Antibody Fv variants against the DinI-like protein Z3305/ECs2939

The binder covers a largely helical, acid-rich surface of the target, together with neighboring aromatic side chains and loop residues. The target is the DinI-like protein Z3305/ECs2939 from prophage CP-933V of Escherichia coli O157:H7.

Target sequence: MRVEICIAKEKITKMPNGAVDALKEELTRRISKRYDDVEVIVKATSNDGLSVTRTADKDSAKTFVQETLKDTWESADEWFVR

Starting Fv: VH: EVQLLESGGGLVQPGGSLRLSCAASGFNVRRLTMSWVRQAPGKGLEWVSSIIPLLTSGYYADSVKGRFTISRDNSKNTLYLQMNSLRAEDTAVYYCARIRRRGSRYDLTDYVWGQGTTVTVSS VL: QAVLTQPASLSASPGASASLTCTLRSGINVGSYIIYWYQQKPGSPPQYLLRYKSDSDKQQGSGVPSRFSGSKDASANAGILLISGLQSEDEADYYCMISDSMIVVFGGGTKLTVL

Predicted complex (target, then binder):
């Protein structure tokens, strides 16, 4: 499974040092509880976006990843210690 | 022991500016989601802004977006709200608070509110 | 349409129960949200009571009596705060709150009168 997360360039410039790498690590950890061979890629783009590829059940996987990203972002108090 | 103390409120004319401060004691704000919530006289609670650990900038209610800026100074353990282009409808008691925690962990600093600081915008 | 709708007032007798509702607008589903509840007495800041997403995902605030509980009514698209064994000190304003994409919304509040 390959997960591409697009973060708006304006938002990326406002993320503290280590935040992008920590987000990748935490998302990989959470998604790997349900899916095998997870690769998470974060890109700076014009707009926020999400794509999920290299999986047989793209619609179900995309829904799961969207909710996981939302939960991960909103719970940073629990996992981002930098 | 765990406390939030707001300051910087006062009387200001429409179009003016104020900076509110929220000093924290008994815990460290640098890794926490922190928020400003206001309450106009005789009215309900209105969320104004939040800042999270993943961003150096904040989230804002539509009513204040572009006029208010939330920030924090970790060396002073203090949260700020810069308020510009003030309007009569911004008149309220402003609370510094932790208003939510998403996730399962329990922390004694969860859901702490200050006593508030009053902002009055009037000609 | 307001995102969260609460009745403006509710009255109940000491020792009875009060059921305070927080109705989400059409287009969003109560099952997807954590419903937070706050109590506010005159002249004081709000105090956190509890939160409820499901029976397996809920939290009571520190020092909040067990007679305060949260639930949901899926058919009404509403969060519910139940206060049993009402006491005079329960007379207060009660607010519900949800969060979505870091945007926070409070309900308009319910004034509970105990008489």
């Amino acid at each position: 499974m390959r997960v591409e997360i697009c973060i708006a360039k304006e938002k990326i410039t406002k993320m503290p040092n280590g935040a992008v790498d920590a987000l990748k690590e935490e998302l990989t950890r959470r998604i790997s509880k349900r899916y095998d061979d997870v690769e998470v890629i974060v890109k700076a783009t014009s707009n926020d976006g999400l794509s999920v590829t290299r999986t047989a059940d793209k619609d179900s996987a995309k829904t799961f990843v969207q909710e996981t990203l939302k939960d991960t972002w909103e719970s940073a108090d629990e996992w981002f210690v930098r | 022991e765990v406390q939030l103390l707001e300051s910087g409120g006062g009387l200001v004319q429409p179009g003016g500016s104020l900076r509110l401060s929220c000093a924290a004691s008994g815990f460290n704000v640098r890794r926490l989601t922190m928020s400003w919530v206001r309450q106009a006289p005789g009215k309900g609670l209105e969320w104004v802004s939040s800042i999270i650990p993943l961003l150096t900038s904040g989230y804002y209610a539509d009513s204040v977006k572009g006029r208010f800026t939330i920030s924090r100074d970790n060396s002073k353990n203090t949260l700020y709200l810069q308020m510009n282009s003030l309007r009569a409808e911004d008149t309220a008691v402003y609370y510094c608070a932790r208003i939510r925690r998403r996730g399962s962990r329990y922390d004694l600093t969860d859901y702490v509110w200050g006593q508030g600081t009053t902002v009055t915008v009037s000609s | 349409q307001a995102v969260l709708t609460q009745p403006a007032s509710l009255s109940a007798s000491p020792g009875a129960s009060a059921s305070l509702t927080c109705t989400l607008r059409s287009g969003i589903n109560v099952g997807s949200y954590i419903i937070y509840w706050y109590q506010q007495k005159p002249g004081s800041p709000p105090q956190y009571l509890l939160r409820y997403k499901s029976d397996s995902d809920k939290q009571q605030g520190s020092g909040v009596p067990s007679r305060f509980s949260g639930s949901k009514d899926a058919s009404a698209n509403a969060g519910i705060l139940l206060i049993s064994g009402l006491q005079s000190e329960d007379e207060a304003d009660y607010y519900c709150m949800i969060s979505d994409s870091m945007i926070v919304v409070f309900g308009g509040g319910t004034k509970l009168t105990v008489l």

All structures and binding effects here are inferred by computation, not observed. Numbering runs sequentially along each chain. Binder residues carry VH or VL, and all others belong to the target. Each round modifies the working design, meaning the best variant so far.

Round 1. VH G103Q replaces a CDR-H3 glycine that grazes target Glu78. Should it be adopted, the target is expected to be held more weakly. No reliable pose emerges, so contacts cannot explain the loss, and the starting Fv remains the working design.

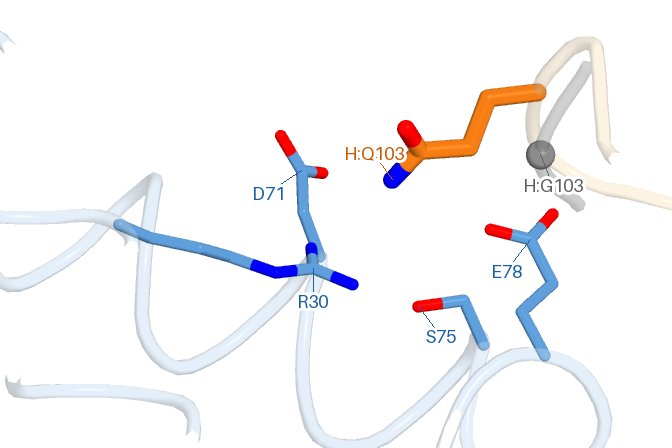
VH G103Q near target Asp71, Ser75 and Glu78, with the old side chain gray, the new one orange and target residues blue. Dashes in these pictures mark polar contacts in a single prediction; only those that persist from model to model count as bonds in the text.

Round 2. VL I103R changes a CDR-L3 isoleucine with no persistent target contact. The substitution seems not to matter for predicted binding. The arginine also fails to engage the target, which probably explains the indifference, and it is not kept.

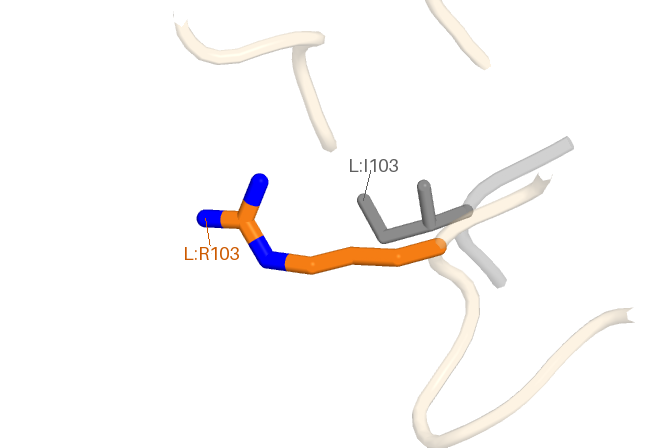
VL I103R, with no target residue near enough to draw.

Round 3. VH R30K alters an arginine without lasting contacts, and VL S101D a serine whose backbone hydrogen-bonds to target Glu74. What the pair produces in the model is essentially unaltered binding. VH Lys30 brushes target Arg82, and VL Asp101 retains the backbone bond, which plausibly needs no particular side chain. Neither is carried forward.

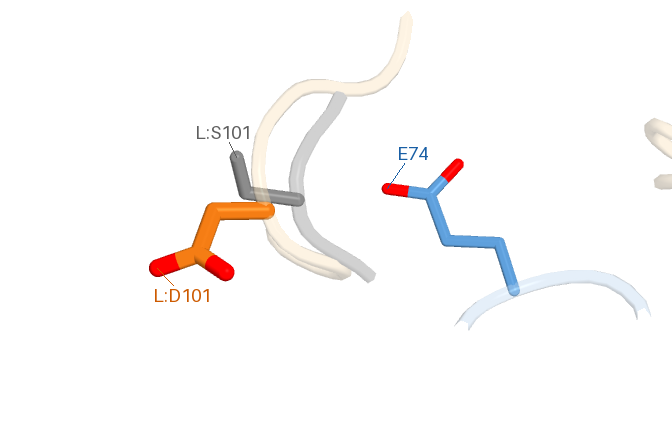
VL S101D beside target Glu74.

Round 4. VH T56Q, VH S104N and VL M102H enter together. The threonine hydrogen-bonds to the backbone of target Lys14, the serine backbone bonds to Glu78, and the methionine lies against Glu74 and bonds to it through its backbone. Relative to the working design, the result is a far poorer predicted binder. Its pose is uncertain and no single substitution can be blamed. All are dropped.

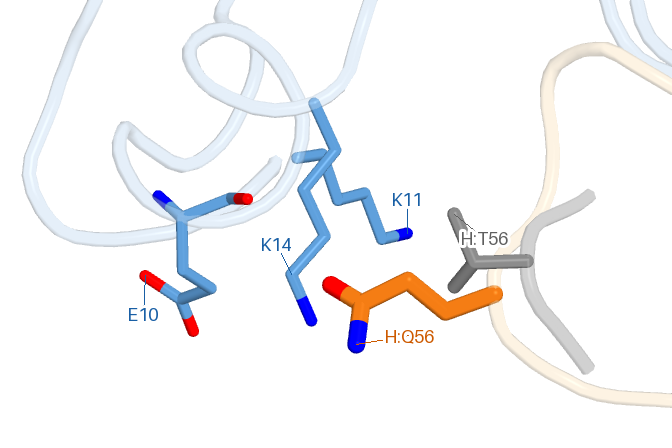
VH T56Q with target Glu10, Lys11 and Lys14.

Round 5. VH L54M changes a CDR-H2 leucine nestled among target Trp73, Ala76, Trp79 and Phe80. It is computed to be strongly unfavorable for binding. With no dependable pose, the reason is tentative: this hydrophobic patch may prefer a compact, branched side chain to a longer, flexible one. Leucine stays.

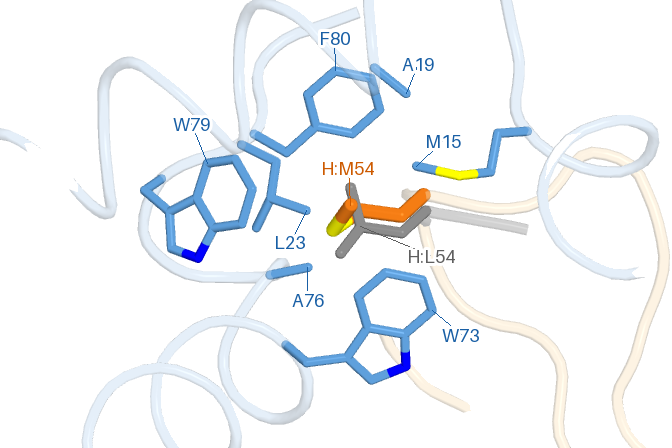
VH L54M with target Trp73, Ala76, Trp79 and Phe80.

Round 6. VH R101F replaces a CDR-H3 arginine salt-bridged to target Asp77. With this substitution, the modelled association seems to improve greatly. The phenylalanine only skims target Glu74, but VH Arg100 leaves Glu74 to bridge Asp77 and rest against Asp77 and Glu78. Removing a charge from this arginine-crowded loop may let the remaining ones settle better. This variant becomes the working design.

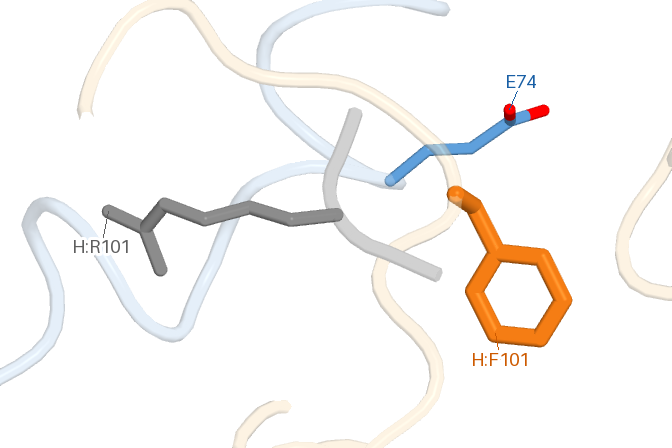
VH R101F near target Glu74, with the old binder superimposed on the new pose.

Round 7. VH T56E, F101L and T109N are combined. VH Thr56 bonds to the target Lys14 backbone and leans on Lys14 and Pro16, VH Phe101 skims Glu74, and VH Thr109 has no stable partner. Should these be adopted, the target is predicted to be held about equally tightly. VH Glu56 keeps the bond between backbones, VH Leu101 still skims Glu74, and VH Asn109 stays unengaged. That continuity may explain the tolerance. None is retained.

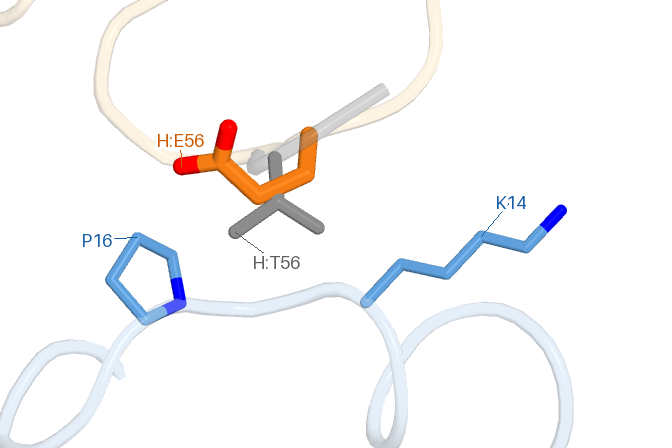
VH T56E beside target Lys14 and Pro16.

Round 8. VH R100P, S104T and R105Y alter CDR-H3, where VH Arg100 bridges target Asp77 and Glu78, and VH Ser104 and VH Arg105 hydrogen-bond to Glu78. The set seems to hurt predicted binding severely. The pose shifts: VH Thr104 meets target Gly49, Leu50 and Leu69, the proline hardly reaches Glu74, and the tyrosine finds no lasting partner. Losing arginines that face acidic residues is a plausible cause, though the effects are not separated. The set is discarded.

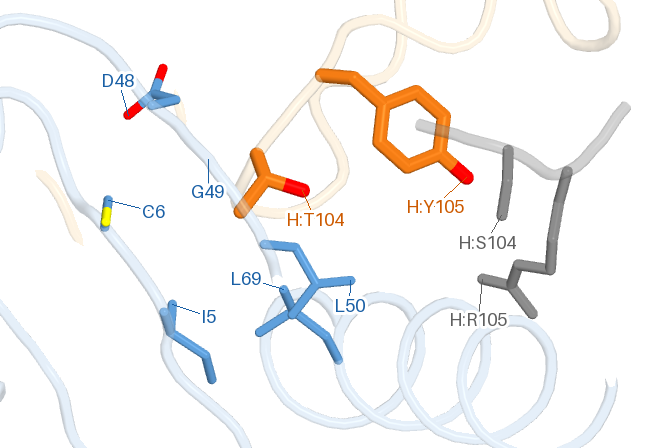
VH S104T and R105Y with target Gly49, Leu50 and Leu69.

Round 9. VH R31V, L32R and P53Q replace, respectively, an arginine against target Val81, a leucine grazing Asp77, and a proline against Ala76 and Asp77. What they produce is weaker computed binding. VH Val31 and VH Arg32 only brush Asp77, while VH Gln53 hydrogen-bonds to Asp77 and the backbones of Ala76 and Phe80. The new bonds may not repay the lost packing and the broken salt bridge from VH Arg98 to Asp77. The working design stands.

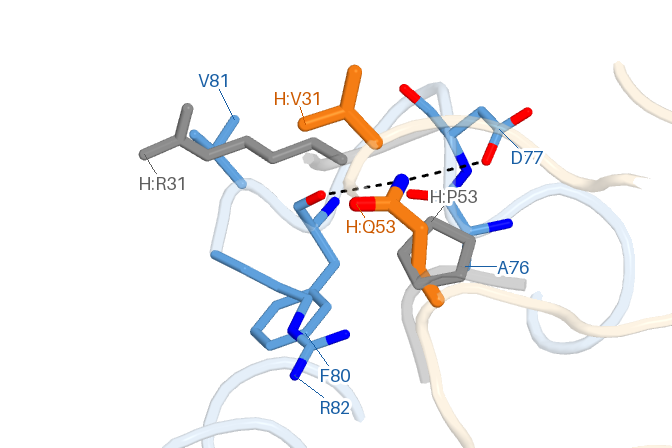
VH P53Q and R31V with target Ala76, Asp77, Phe80 and Val81.

Round 10. VH L55A, R100P and Y106G remove a leucine lying on target Lys14 and Trp73, the arginine bridging Asp77 and Glu78, and a tyrosine without sustained contact. Relative to the working design, they make the Fv a much poorer binder in the model. No trustworthy pose is available. Lost packing, lost charge or altered loop shape could each contribute, and none of the substitutions is kept.

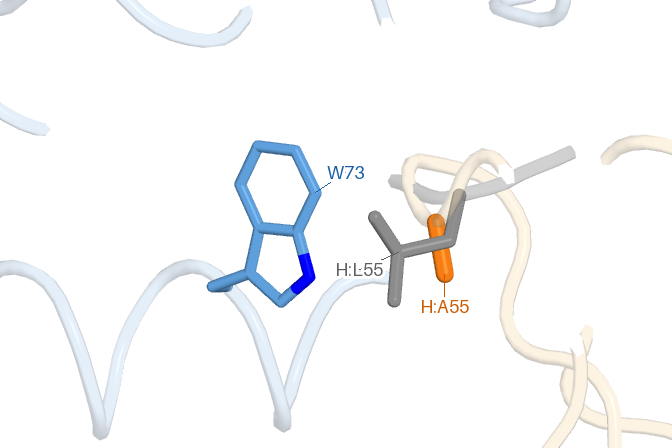
VH L55A near target Trp73.

Round 11. VH P53Y and R105H change the proline on target Ala76 and Asp77 and an arginine that lies along Glu78 and hydrogen-bonds to it. The pair is predicted to be highly unfavorable for binding. The placement is unreliable, so crowding by tyrosine and reduced charge from histidine remain conjectures. Both are dropped.

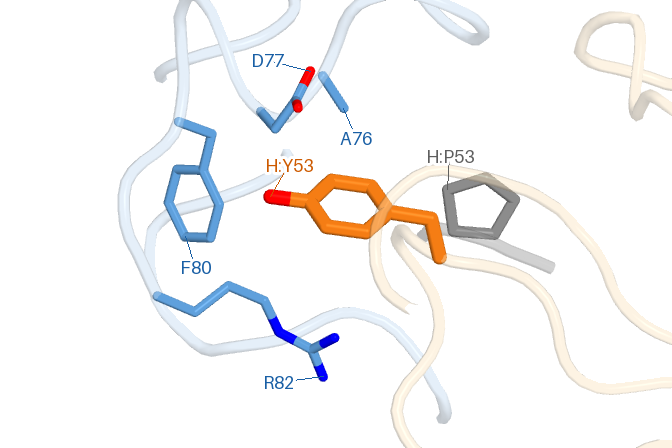
VH P53Y with target Ala76, Asp77, Phe80 and Arg82.

Round 12. VH G103Q replaces the glycine lightly touching target Ser75 and Glu78, and VL I34Y a CDR-L1 isoleucine with no regular contact. With both, the modelled association seems to hold. The glutamine rests on Glu78 and the tyrosine stays unengaged. VH Arg100 loses its packing on Asp77 and Glu78, so gains and losses may cancel. The working design is unchanged.

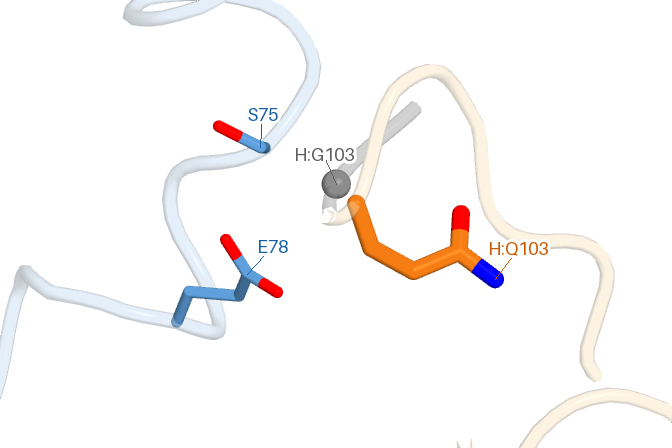
VH G103Q beside target Ser75 and Glu78.

Round 13. VH G103Q alone replaces the same glycine near target Ser75 and Glu78. Should it be adopted, the target is expected to be held about as tightly. The glutamine makes only glancing contact with Glu78 and is not kept. The contrast with round 1, where VH Arg101 is present, suggests that its effect depends on the surrounding loop.

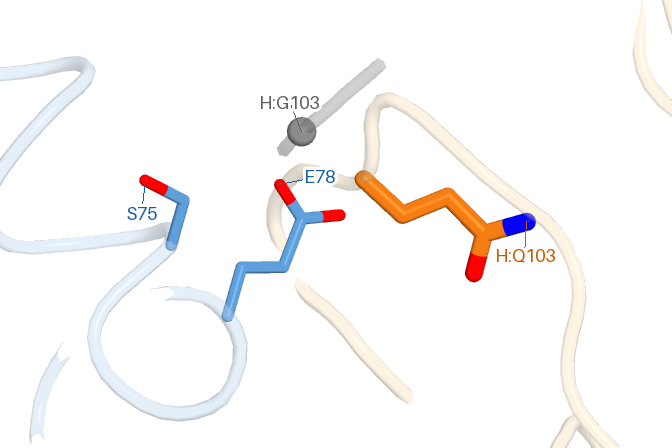
VH G103Q with target Ser75 and Glu78.

Round 14. VH P53I changes the proline on target Ala76 and Asp77, and VL D100S an aspartate salt-bridged to Lys70. The pair seems to hurt computed binding. The isoleucine sits against Ala76 and Phe80, while the serine loses hold of the target. Either the missing bridge or the loss of proline's backbone constraint could be responsible. Both are set aside.

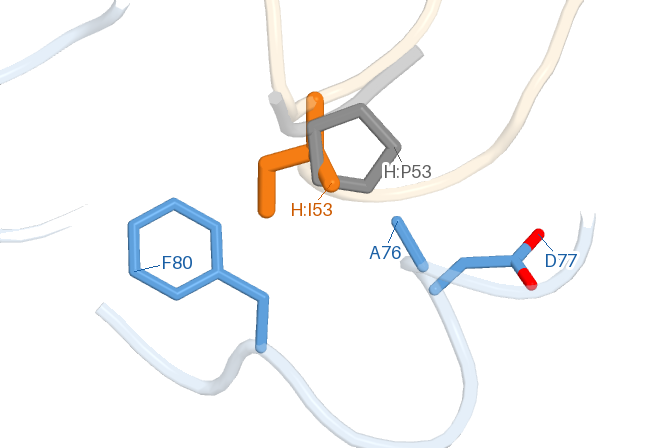
VH P53I with target Ala76, Asp77 and Phe80.

Round 15. VH I52N replaces an isoleucine pressed against target Trp73. What it produces is weaker predicted binding. The asparagine hydrogen-bonds to the Trp73 backbone, but VH Leu55 no longer covers Trp73 and VH Thr56 loses its packing on Lys14. A polar bond appears a poor trade for nonpolar contact around the tryptophan, so isoleucine stays.

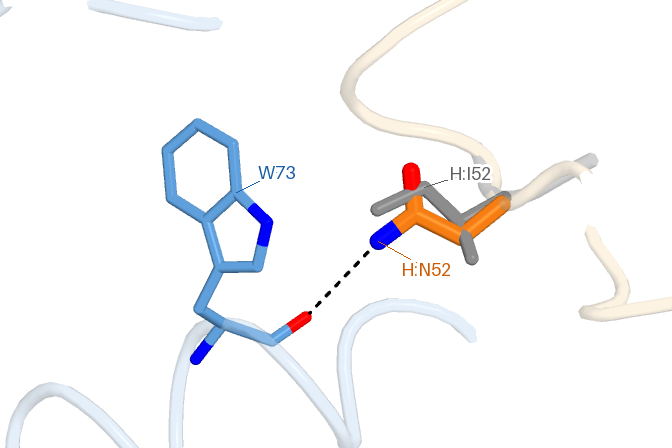
VH I52N beside target Trp73.

Round 16. VH L55E and R100P replace the leucine on target Lys14 and Trp73 and the arginine bridging Asp77 and Glu78. Relative to the working design, they give a poorer predicted binder. The glutamate touches and hydrogen-bonds to Trp73, the proline has no steady partner, and VH Ile52 loses Trp73. Every variant carrying VH R100P fares worse, which casts suspicion on it, but it is never tested alone. Neither substitution is kept.

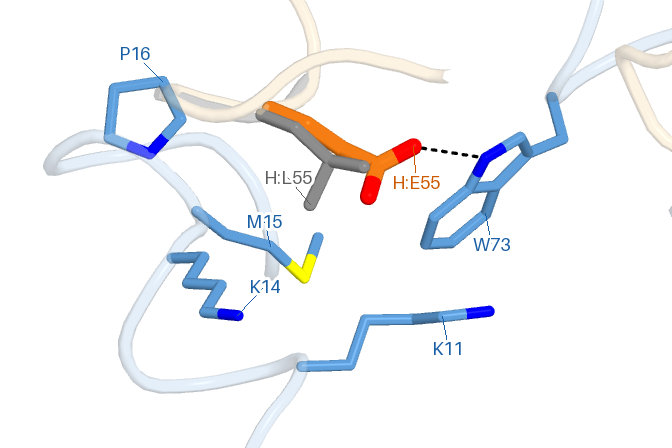
VH L55E with target Lys11, Lys14 and Trp73.

Round 17. VH S104R changes a serine whose backbone hydrogen-bonds to target Glu78. It is computed to be roughly neutral for binding. Arginine makes the same bond, suggesting that this position works mainly through its backbone. The working design stands.

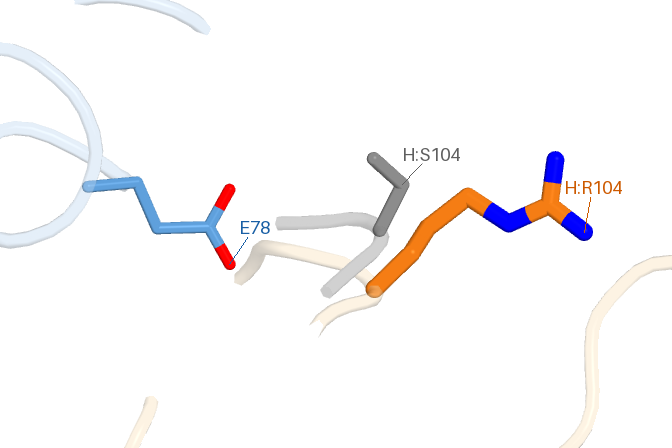
VH S104R beside target Glu78.

Round 18. VH L32K, VH S104R and VL I34Y replace the leucine grazing target Asp77, the serine bonded to Glu78, and an unengaged isoleucine. With these, the modelled association seems to improve. Contacts at the substituted positions stay the same, while VH Arg30 gains a bond to the target Arg82 backbone and VH Arg31 leaves Val81. The contacts do not clearly explain the gain, though extra positive charge near an acidic surface may help. All three enter the working design.

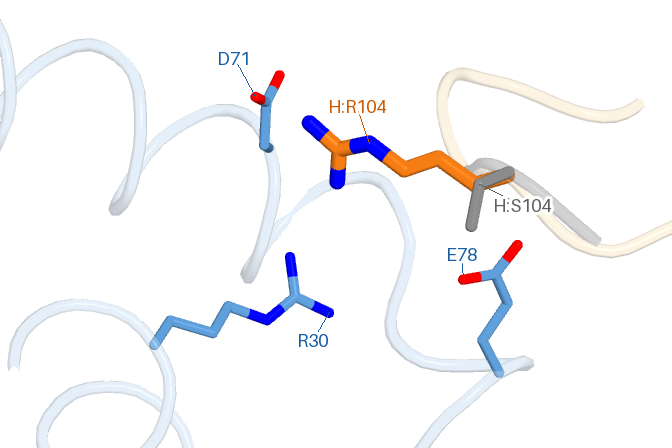
VH S104R with target Arg30, Asp71 and Glu78.

Round 19. VH G103Q and D110S change the glycine brushing target Ser75 and Glu78 and an aspartate without persistent contact. Should they be adopted, the target is predicted to be held more tightly. The glutamine now fits against Ser75, Asp77 and Glu78 and hydrogen-bonds to Asp77. VH Arg102 gains a backbone bond with Glu74 and VL Lys53 bridges Glu67, while the bridges from VH Arg100 to Glu78 and VL Asp100 to Lys70 disappear. A closer loop fit and less negative charge may both contribute. The pair is kept.

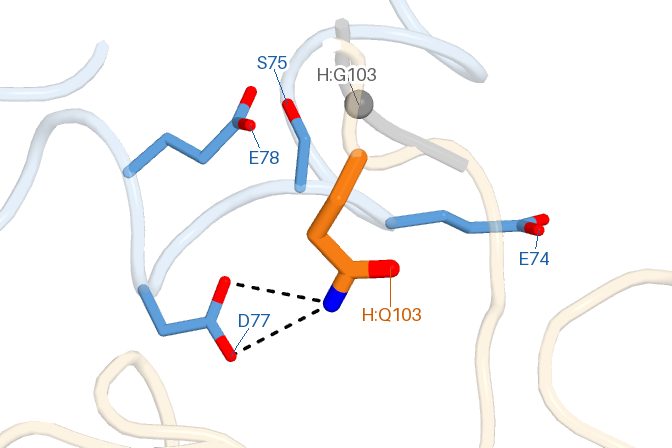
VH G103Q with target Glu74, Ser75, Asp77 and Glu78.

The best design overall comes from round 19 and carries VH L32K, R101F, G103Q, S104R and D110S with VL I34Y. Its predicted binding is far better than that of the starting Fv, and its interface is modelled with confidence.

Final Fv: VH: EVQLLESGGGLVQPGGSLRLSCAASGFNVRRKTMSWVRQAPGKGLEWVSSIIPLLTSGYYADSVKGRFTISRDNSKNTLYLQMNSLRAEDTAVYYCARIRFRQRRYDLTSYVWGQGTTVTVSS VL: QAVLTQPASLSASPGASASLTCTLRSGINVGSYYIYWYQQKPGSPPQYLLRYKSDSDKQQGSGVPSRFSGSKDASANAGILLISGLQSEDEADYYCMISDSMIVVFGGGTKLTVL

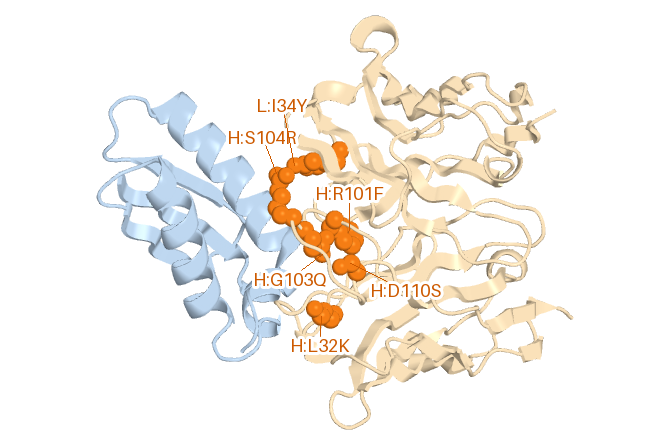
The final complex, with the target pale blue, the binder pale orange and side chains that differ from the start as orange spheres.

The predictions favor a binder that meets this target with a nonpolar CDR-H2 and a largely basic CDR-H3. VH Ile52, VH Pro53, VH Leu54 and VH Leu55 together cover target Trp73, Ala76, Trp79 and Phe80. Single substitutions support branched hydrophobic side chains at VH 52 and 54, where asparagine and methionine, respectively, are best avoided. Proline at VH 53 and leucine at VH 55 also look worth keeping, though that evidence comes from combinations.

On the acidic surface, the favored design pairs VH Arg98 with target Asp77, VH Arg102 with Glu67, Asp71 and Glu74, and VH Arg105 with Glu78. Positive charge is not preferred everywhere: VH 101 does much better with phenylalanine than with arginine. VH 56, VH 104 and VL 101 bond through their backbones and appear more tolerant, while glutamine at VH 103 suits only some backgrounds. Combinations that put proline at VH 100 or remove VH Arg105 are consistently disfavored, as is trading nonpolar cover of target Trp73 for a hydrogen bond.